# Changes to a Nanobody at a Mixed Apolar and Charged Surface of an NR2C2-Associated Protein Relative

The target is a fungal (Physalacriaceae) protein related to nuclear receptor 2C2-associated protein, possibly one domain of it. The site poses a mixed problem: proline, leucine, valine and phenylalanine side chains offer greasy surface, while a glutamate, a histidine, a glutamine and lysines sit among them. A binder has to cover the first group without stranding the second. Every structure and outcome below is a computed estimate that awaits experimental confirmation.

Target sequence: MPLAGPETCWTSQQGLPQFVQLAFPATTSPQTLSITFQGGFVGTECHLQVPDEAGKWTTAQTVYPEDVNRAQEFELDPAKFHEISALKIVMVASSDFFGRITIYNIELR

Starting nanobody (VHH), the first reference: EVQLVESGGGLVQAGGSLRLSCVASGIIIDKAYMAWYRQPPGNERDWVATIVRRKIVYADSVKGRFTVSRDNAKNTLYLQMNSLEPEDTATYYCWDILDDIWGQGTLVTVSS

This is the structural model for those sequences.
């Protein structure tokens, strides 16, 4: 479920959980995750998973975005996000009654 | 190791009821992030319900007819299915969301 092309957003179907997966061409050590949701369709509990040494997805950090439209930034634990090859964002809760989620932007810095 | 074993499926007439069980090992069901999904014959898996701690969210097509519950002493998740319709025919799966572990499924066939 990559981000859509220019000027578009990603909107999930109903149901939980929903996933966004990012793969990196080279390993990276991000310090901050920035997410912009549509208010009313916010992933309010997100488990940030990275591959462990065996390649299994393991939750490195959990974040709790607010039900707002603005970009929200979350500081990442440097011990857990060192030289990662991929990131999976597992959204297990939504402000929408049917579990729909709309994302306008995801950035890692 | 996490294991999930579904049971309780079978053949039932329209309007009938069934209760499915998902017995878990390797996790504590009361603290797990769990879901029920179903796969109708020849189709993609459809979301049925999600339970996270004390919150339960149902797909619109099953709301009011299906109820999720837990028995923590038996480490078991239940799906009570009432007022069954032929469109409910599917293999039903429980899913441990964060570990990405599925059970093998239990088949429910609803005849008209």
């Amino acid at each position: 479920m990559p981000l859509a092309g220019p000027e578009t957003c990603w909107t999930s179907q109903q149901g939980l959980p929903q996933f966004v997966q990012l793969a990196f061409p080279a390993t990276t050590s991000p310090q901050t995750l920035s997410i912009t949701f549509q208010g009313g369709f916010v992933g309010t509990e997100c488990h940030l998973q990275v591959p462990d040494e065996a390649g299994k997805w393991t939750t490195a950090q959990t974040v709790y975005p607010e039900d707002v439209n603005r970009a929200q930034e979350f500081e990442l634990d440097p011990a857990k996000f060192h030289e990662i090859s991929a990131l999976k964002i597992v959204m297990v809760a939504s402000s929408d009654f049917f579990g729909r989620i709309t994302i306008y932007n995801i950035e890692l810095r | 190791e996490v294991q999930l074993v579904e049971s309780g499926g079978g053949l039932v007439q329209a309007g009938g009821s069934l209760r499915l069980s998902c017995v878990a090992s390797g996790i504590i069901i009361d603290k797990a992030y769990m879901a029920w999904y179903r796969q109708p014959p020849g189709n993609e898996r459809d979301w049925v319900a999600t339970i996270v701690r004390r919150k339960i969210v149902y797909a619109d097509s099953v709301k009011g007819r299906f109820t999720v519950s837990r028995d923590n002493a038996k480490n078991t998740l239940y799906l009570q299915m009432n007022s069954l319709e032929p469109e409910d025919t599917a293999t039903y799966y429980c899913w441990d969301i964060l570990d990405d572990i599925w059970g093998q499924g239990t088949l429910v066939t609803v005849s008209s």

Residues are numbered sequentially along each chain. In the starting model, the binder's CDR1 residue Tyr33 hydrogen-bonds to target Glu45 and lies against Glu45, His47 and Val92. In CDR2, Thr50 meets Leu16 and Arg53 forms a salt bridge with Glu45. In CDR3, Trp95 covers Pro17 and Phe19, Ile97 covers Pro17, and Leu98 reaches His47 and Gln49. Framework residues Trp47, Asp60 and Lys63 touch Gln14 and Gly15, Phe98, and Phe97, respectively.

## Trial 1: Asp99Asn

Asp99, in the binder's CDR3, only grazes target Lys56. The change removes its negative charge at nearly constant size.

Relative to the reference, Asp99Asn is predicted to make an equivalent binder, and the reference stays. Asn99 grazes Lys56 just as lightly, so the lost charge probably had little to act on.

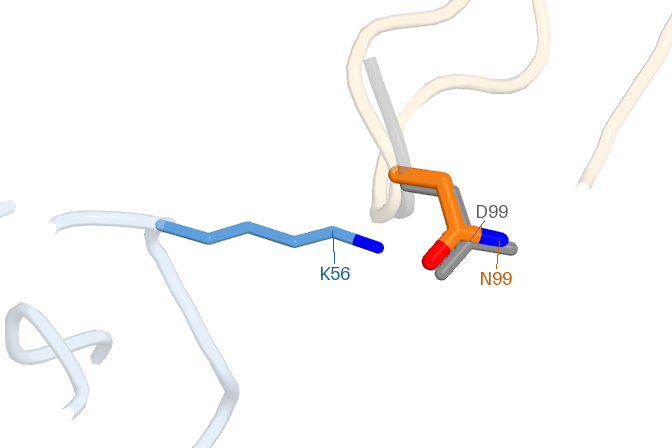
Close-up of Asp99Asn with target Lys56; the old side chain is gray, the new one orange and the target residue blue. Here and below, any dashes link polar atoms that lie close in one sampled model; the text follows the consensus of the predictions, so the two can differ.

## Trial 2: Arg53His + Asp99Lys

Arg53 (CDR2) holds target Glu45 through a salt bridge; Asp99 (CDR3) grazes Lys56. Both are replaced together.

The pair is predicted to leave the binder equally good, and the reference stays. His53 hydrogen-bonds to Glu45, Lys99 still only skims Lys56, and the binder's Val52 gains contact with Val92. Keeping a polar partner for Glu45 may offset the lost salt bridge.

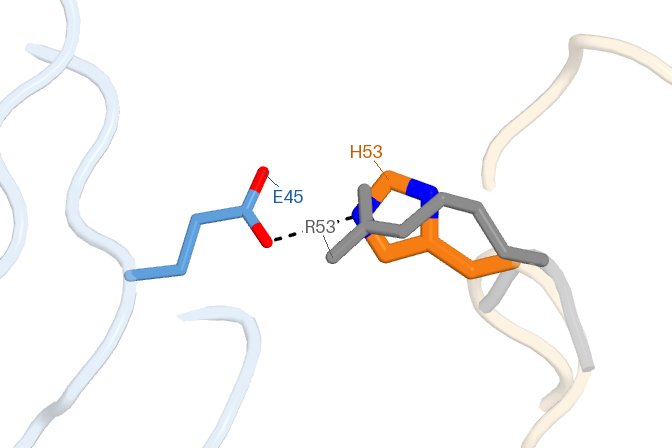
Close-up of Arg53His with target Glu45.

## Trial 3: Leu98Glu

Leu98, in CDR3, lies against target His47, and its backbone hydrogen-bonds to Gln49. The change puts a negative charge on this side chain.

Effect on the binder's hold on the target: much looser, by prediction. The reference stays. The model gives no reliable placement for Glu98, so its contacts cannot be read; a likely reason is the cost of burying a charge where an apolar side chain sat.

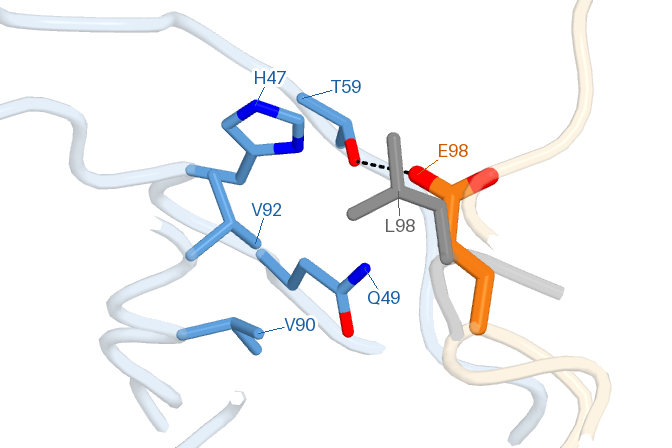
Close-up of Leu98Glu with target His47, Gln49, Thr59, Val90 and Val92.

## Trial 4: Thr50Trp

Thr50, in CDR2, rests on target Leu16, and its side chain hydrogen-bonds to that residue's backbone. Tryptophan is far larger.

The predicted result for binding is a large loss relative to the reference, which is retained. Trp50 cannot be placed with confidence, so the contacts do not explain the drop. Its bulk is the plainest suspect.

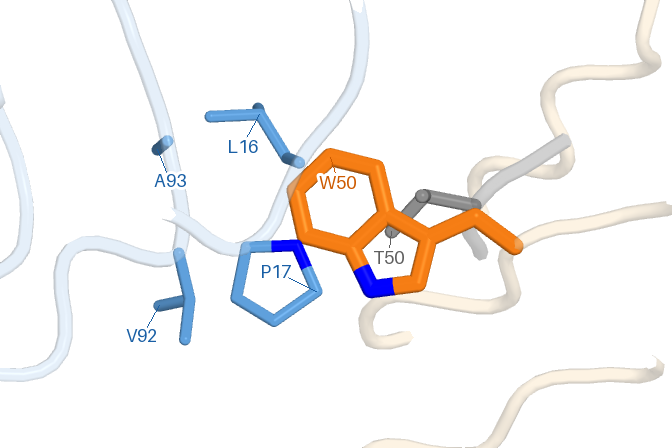
Close-up of Thr50Trp with target Leu16, Pro17, Val92 and Ala93.

## Trial 5: Leu98Asn + Asp99Asn

These neighbors in CDR3 change together: Leu98, which contacts His47 and Gln49, and Asp99, which grazes Lys56.

Per the model, binding moves far downward relative to the reference, which stays. Neither new residue has a dependable position. Asp99Asn alone was level in trial 1, so suspicion falls on the polar Asn98, though this pair cannot isolate it.

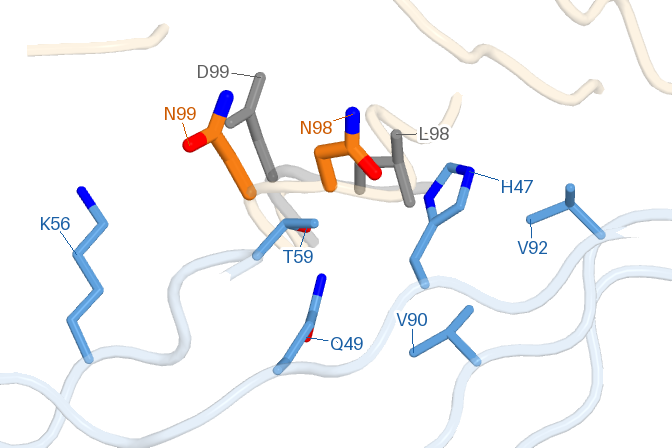
Close-up of Leu98Asn + Asp99Asn with target His47, Gln49, Lys56, Thr59, Val90 and Val92.

## Trial 6: Tyr33Ile

Tyr33, in CDR1, hydrogen-bonds to target Glu45 and lies against Glu45, His47 and Val92. Isoleucine keeps an apolar side chain but has no hydroxyl or ring.

Relative to the reference, Tyr33Ile is predicted to make a better binder, and it becomes the new reference. Ile33 gives up Glu45 but keeps His47 and Val92, while Val52 also comes to rest on Val92. An aliphatic side chain probably suits the valine well enough to outweigh the lost hydrogen bond.

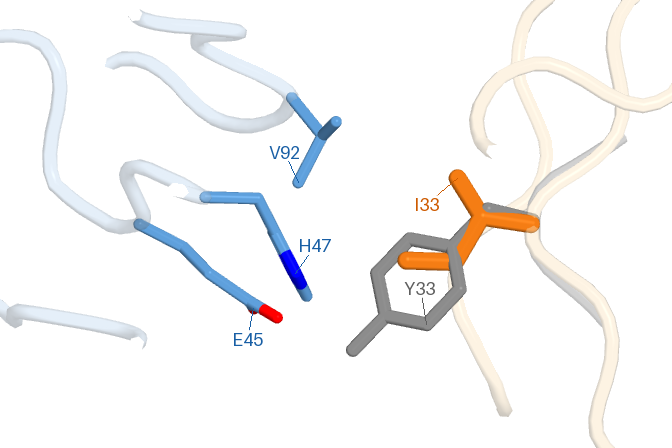
Close-up of Tyr33Ile with target Glu45, His47 and Val92.

## Trial 7: Leu98Asn

Now on the Ile33 background, Leu98 alone is changed. It still touches His47 and hydrogen-bonds through its backbone to Gln49.

The change is predicted to leave a much weaker binder, and the reference stays. No trustworthy contacts are available for Asn98. With no second change to blame, the loss belongs to this substitution, probably because a polar amide replaces an apolar side chain.

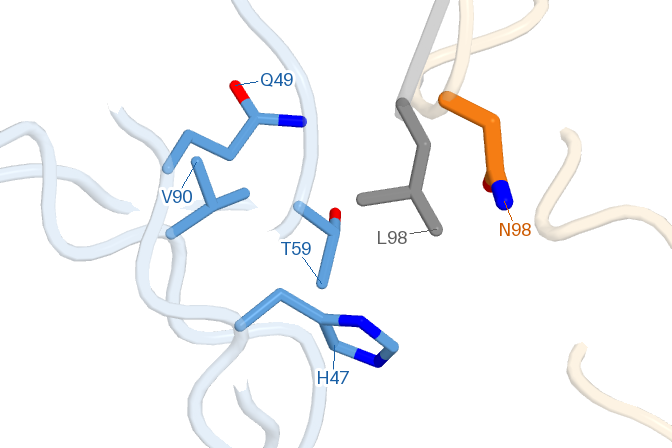
Close-up of Leu98Asn, laid onto the earlier design's pose, with target His47, Gln49, Thr59 and Val90.

## Trial 8: Thr50Ile + Leu98Phe

Thr50 contacts Leu16, including its backbone; Leu98 contacts His47 and Gln49. Both replacements are apolar and larger.

Effect on the hold on the target: much looser, as modelled. The reference stays. Neither side chain is placed reliably, and the two effects cannot be separated. Extra bulk at one or both positions may be the problem.

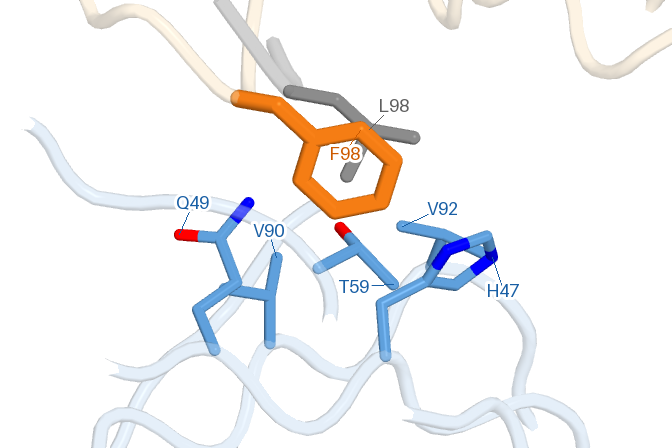
Close-up of Leu98Phe with target His47, Gln49, Thr59, Val90 and Val92.

## Trial 9: Val52Ile + Arg53Ile

In CDR2, Val52 lies against target Val92, and Arg53 forms the salt bridge with Glu45. Both become isoleucine.

The predicted result is a large loss relative to the reference, which stays. The new contacts are unresolved. Arg53Ile removes the charge facing Glu45, a plausible cause, but Val52Ile may share the blame.

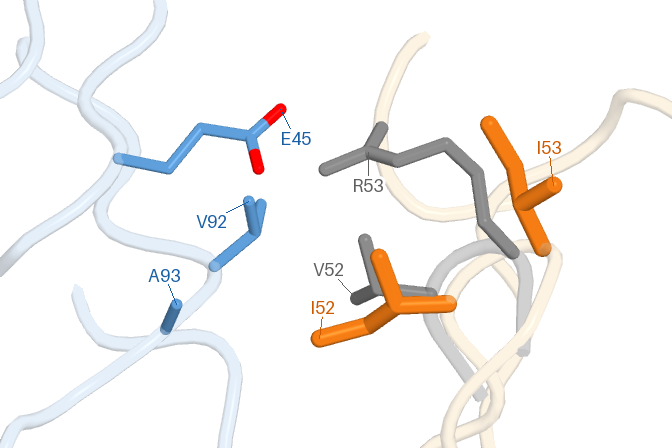
Close-up of Val52Ile + Arg53Ile with target Glu45, Val92 and Ala93.

## Trial 10: Ile97Gly

Ile97, in CDR3, covers target Pro17. Glycine strips the side chain away.

Per the model, binding moves downward relative to the reference, a plain loss though not among the largest. The reference stays. Gly97 merely skims Pro17 and Val90, while Ile33 newly reaches Pro17. That compensation is probably too small to replace the missing apolar side chain.

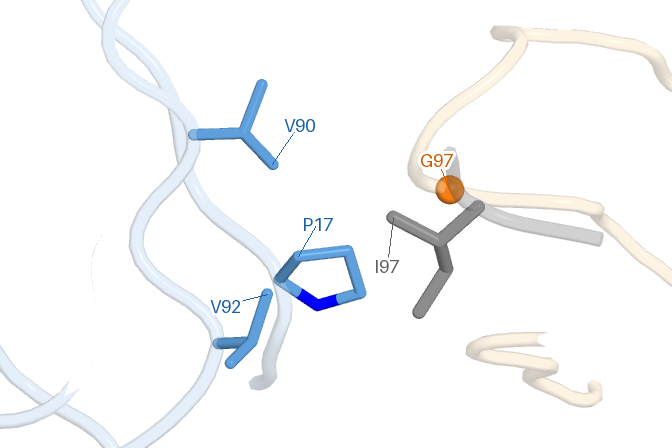
Close-up of Ile97Gly with target Pro17, Val90 and Val92.

## Trial 11: Thr50Val + Asp99Asn

Thr50 rests on Leu16 and hydrogen-bonds to its backbone; Asp99 grazes Lys56. Valine is close to threonine in size but lacks the hydroxyl.

Relative to the reference, the pair is predicted to make a better binder, and it is carried forward. Val50 keeps Leu16 without the hydrogen bond, and Asn99 still grazes Lys56. Since Asp99Asn was neutral alone on the starting design, apolar Val50 is the likelier contributor, though it was not tested by itself.

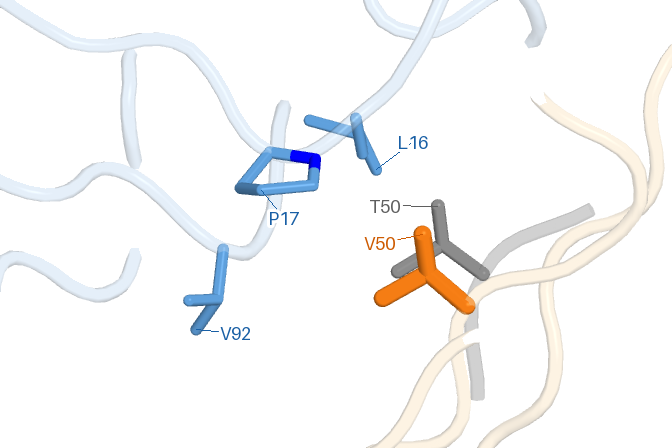
Close-up of Thr50Val with target Leu16, Pro17 and Val92.

## Trial 12: Val52Ile + Leu98Asn

Val52 lies against Val92. In the new reference Leu98 touches Val90 as well as His47, and keeps its backbone hydrogen bond to Gln49.

The pair is predicted to leave a much weaker binder, and the reference stays. Neither new side chain is placed with confidence. Leu98Asn caused a large loss alone in trial 7, so it may suffice here; the trial says little about Val52Ile.

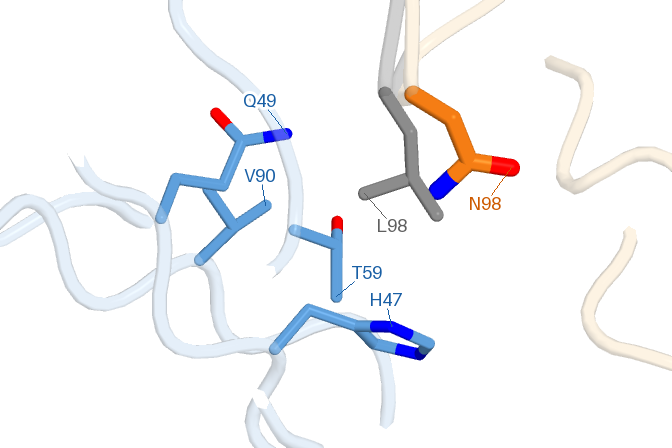
Close-up of Leu98Asn, laid onto the earlier design's pose, with target His47, Gln49, Thr59 and Val90.

## Trial 13: Val50Ile + Arg53Ile

Val50 rests on Leu16, and Arg53 still pairs with Glu45. Both become isoleucine.

Effect on the hold on the target: much looser, by prediction. The reference stays. The model leaves the new contacts undetermined. Losing the positive charge near Glu45 is one possible reason, and the added size at position 50 is another.

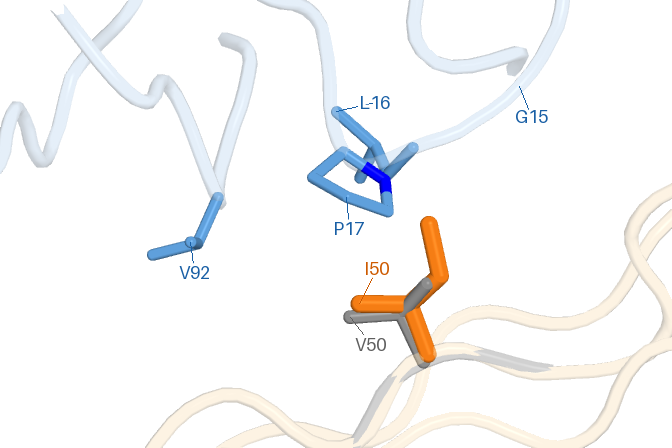
Close-up of Val50Ile, laid onto the earlier design's pose, with target Gly15, Leu16, Pro17 and Val92.

## Trial 14: Val50Ile + Leu98Gly

Val50 contacts Leu16; Leu98 contacts His47, Val90 and Gln49. One side chain grows and the other disappears.

The predicted result is a large loss relative to the reference, which stays. No new contacts can be trusted. Removing the apolar side chain at 98 probably hurts, but the pair does not prove it.

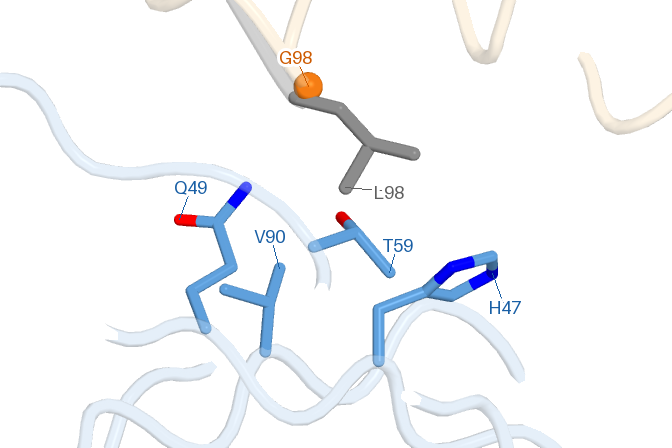
Close-up of Leu98Gly, laid onto the earlier design's pose, with target His47, Gln49, Thr59 and Val90.

## Trial 15: Val52Leu + Ile97Leu

Val52 lies against Val92, and Ile97 covers Pro17. Both changes stay apolar: the first adds size, the second alters only shape.

Per the model, binding moves far downward relative to the reference, which stays. Neither leucine has a dependable position, so the contacts offer no explanation. Fit, rather than greasiness, may be what fails.

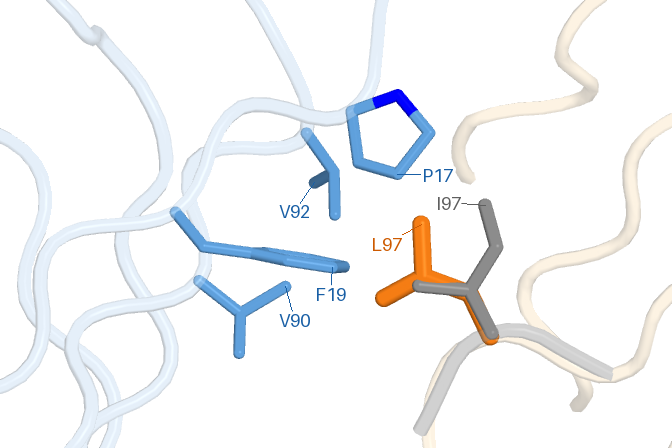
Close-up of Ile97Leu, laid onto the earlier design's pose, with target Pro17, Phe19, Val90 and Val92.

## Trial 16: Val52Thr + Val57Thr

Both residues are in CDR2: Val52 lies against Val92, and Val57 against Leu16. Threonine nearly matches valine in size and adds a hydroxyl.

Relative to the reference, the pair is predicted to make a better binder, and it becomes the new reference. Thr52 touches Glu45 as well as Val92, and Thr57 keeps Leu16. Elsewhere, Trp47 reaches Phe98, Arg54 reaches Tyr64, and Lys55 hydrogen-bonds to the backbone of Ser94, while Arg53 loses its salt bridge. A small, partly polar side chain probably suits the mixed surroundings of position 52, but the two changes are not separated.

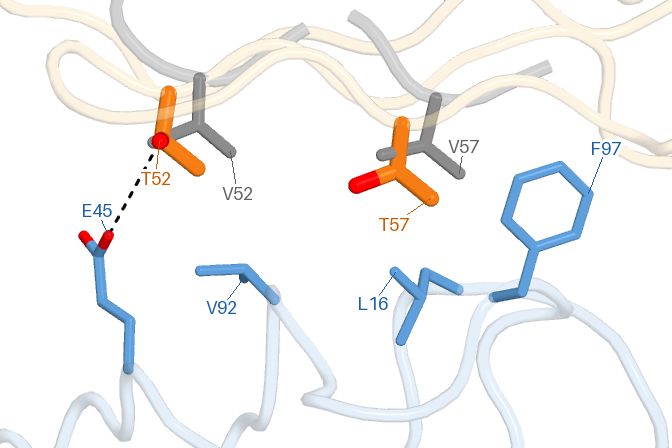
Close-up of Val52Thr + Val57Thr with target Leu16, Glu45, Val92 and Phe97.

## The Final Design

The best design is the one from trial 16, carrying Tyr33Ile, Thr50Val, Val52Thr, Val57Thr and Asp99Asn. It is predicted to bind far better than the starting nanobody, and its modelled interface is confident.

Final sequence: EVQLVESGGGLVQAGGSLRLSCVASGIIIDKAIMAWYRQPPGNERDWVAVITRRKITYADSVKGRFTVSRDNAKNTLYLQMNSLEPEDTATYYCWDILNDIWGQGTLVTVSS

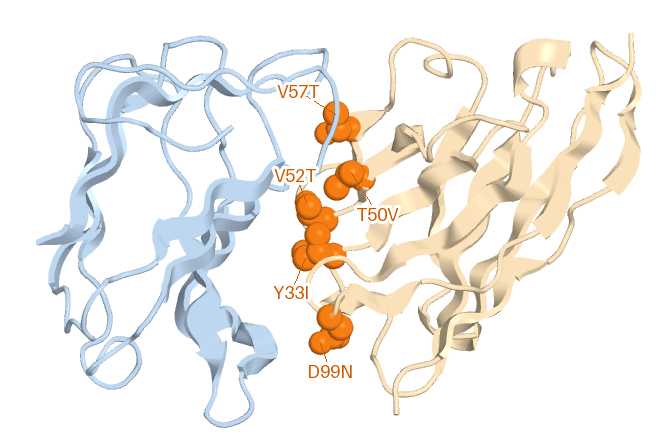
The whole final complex, with the target pale blue, the binder pale orange and the side chains that differ from the start shown as orange spheres.

## What This Target Wants from a Binder

The predictions favor leucine at position 98, against His47 and Val90. Glutamate and asparagine each fail there alone; phenylalanine and glycine fail only in pairs, so the case against them is weaker. Isoleucine at 97 serves Pro17 better than glycine, and leucine there is doubtful. At 33, isoleucine is favored over tyrosine beside His47 and Val92.

In CDR2, compact side chains are favored. Valine at 50 appears to suit Leu16, whereas tryptophan is strongly disfavored and isoleucine appears only in losing pairs. At 52, valine works and threonine looks promising, while isoleucine and leucine remain suspect, again only from pairs. Threonine at 57 is acceptable in company with Thr52.

Glu45 seems to want polar company, but no single form of it: histidine at 53 is tolerated, and the final design does without Arg53's salt bridge. Isoleucine at 53 is best avoided, with the caution that it was always paired. Position 99 matters little. Trp47, Asp60, Lys63 and Trp95 contact the target throughout the final model but were never varied, so keeping them is prudent rather than proven.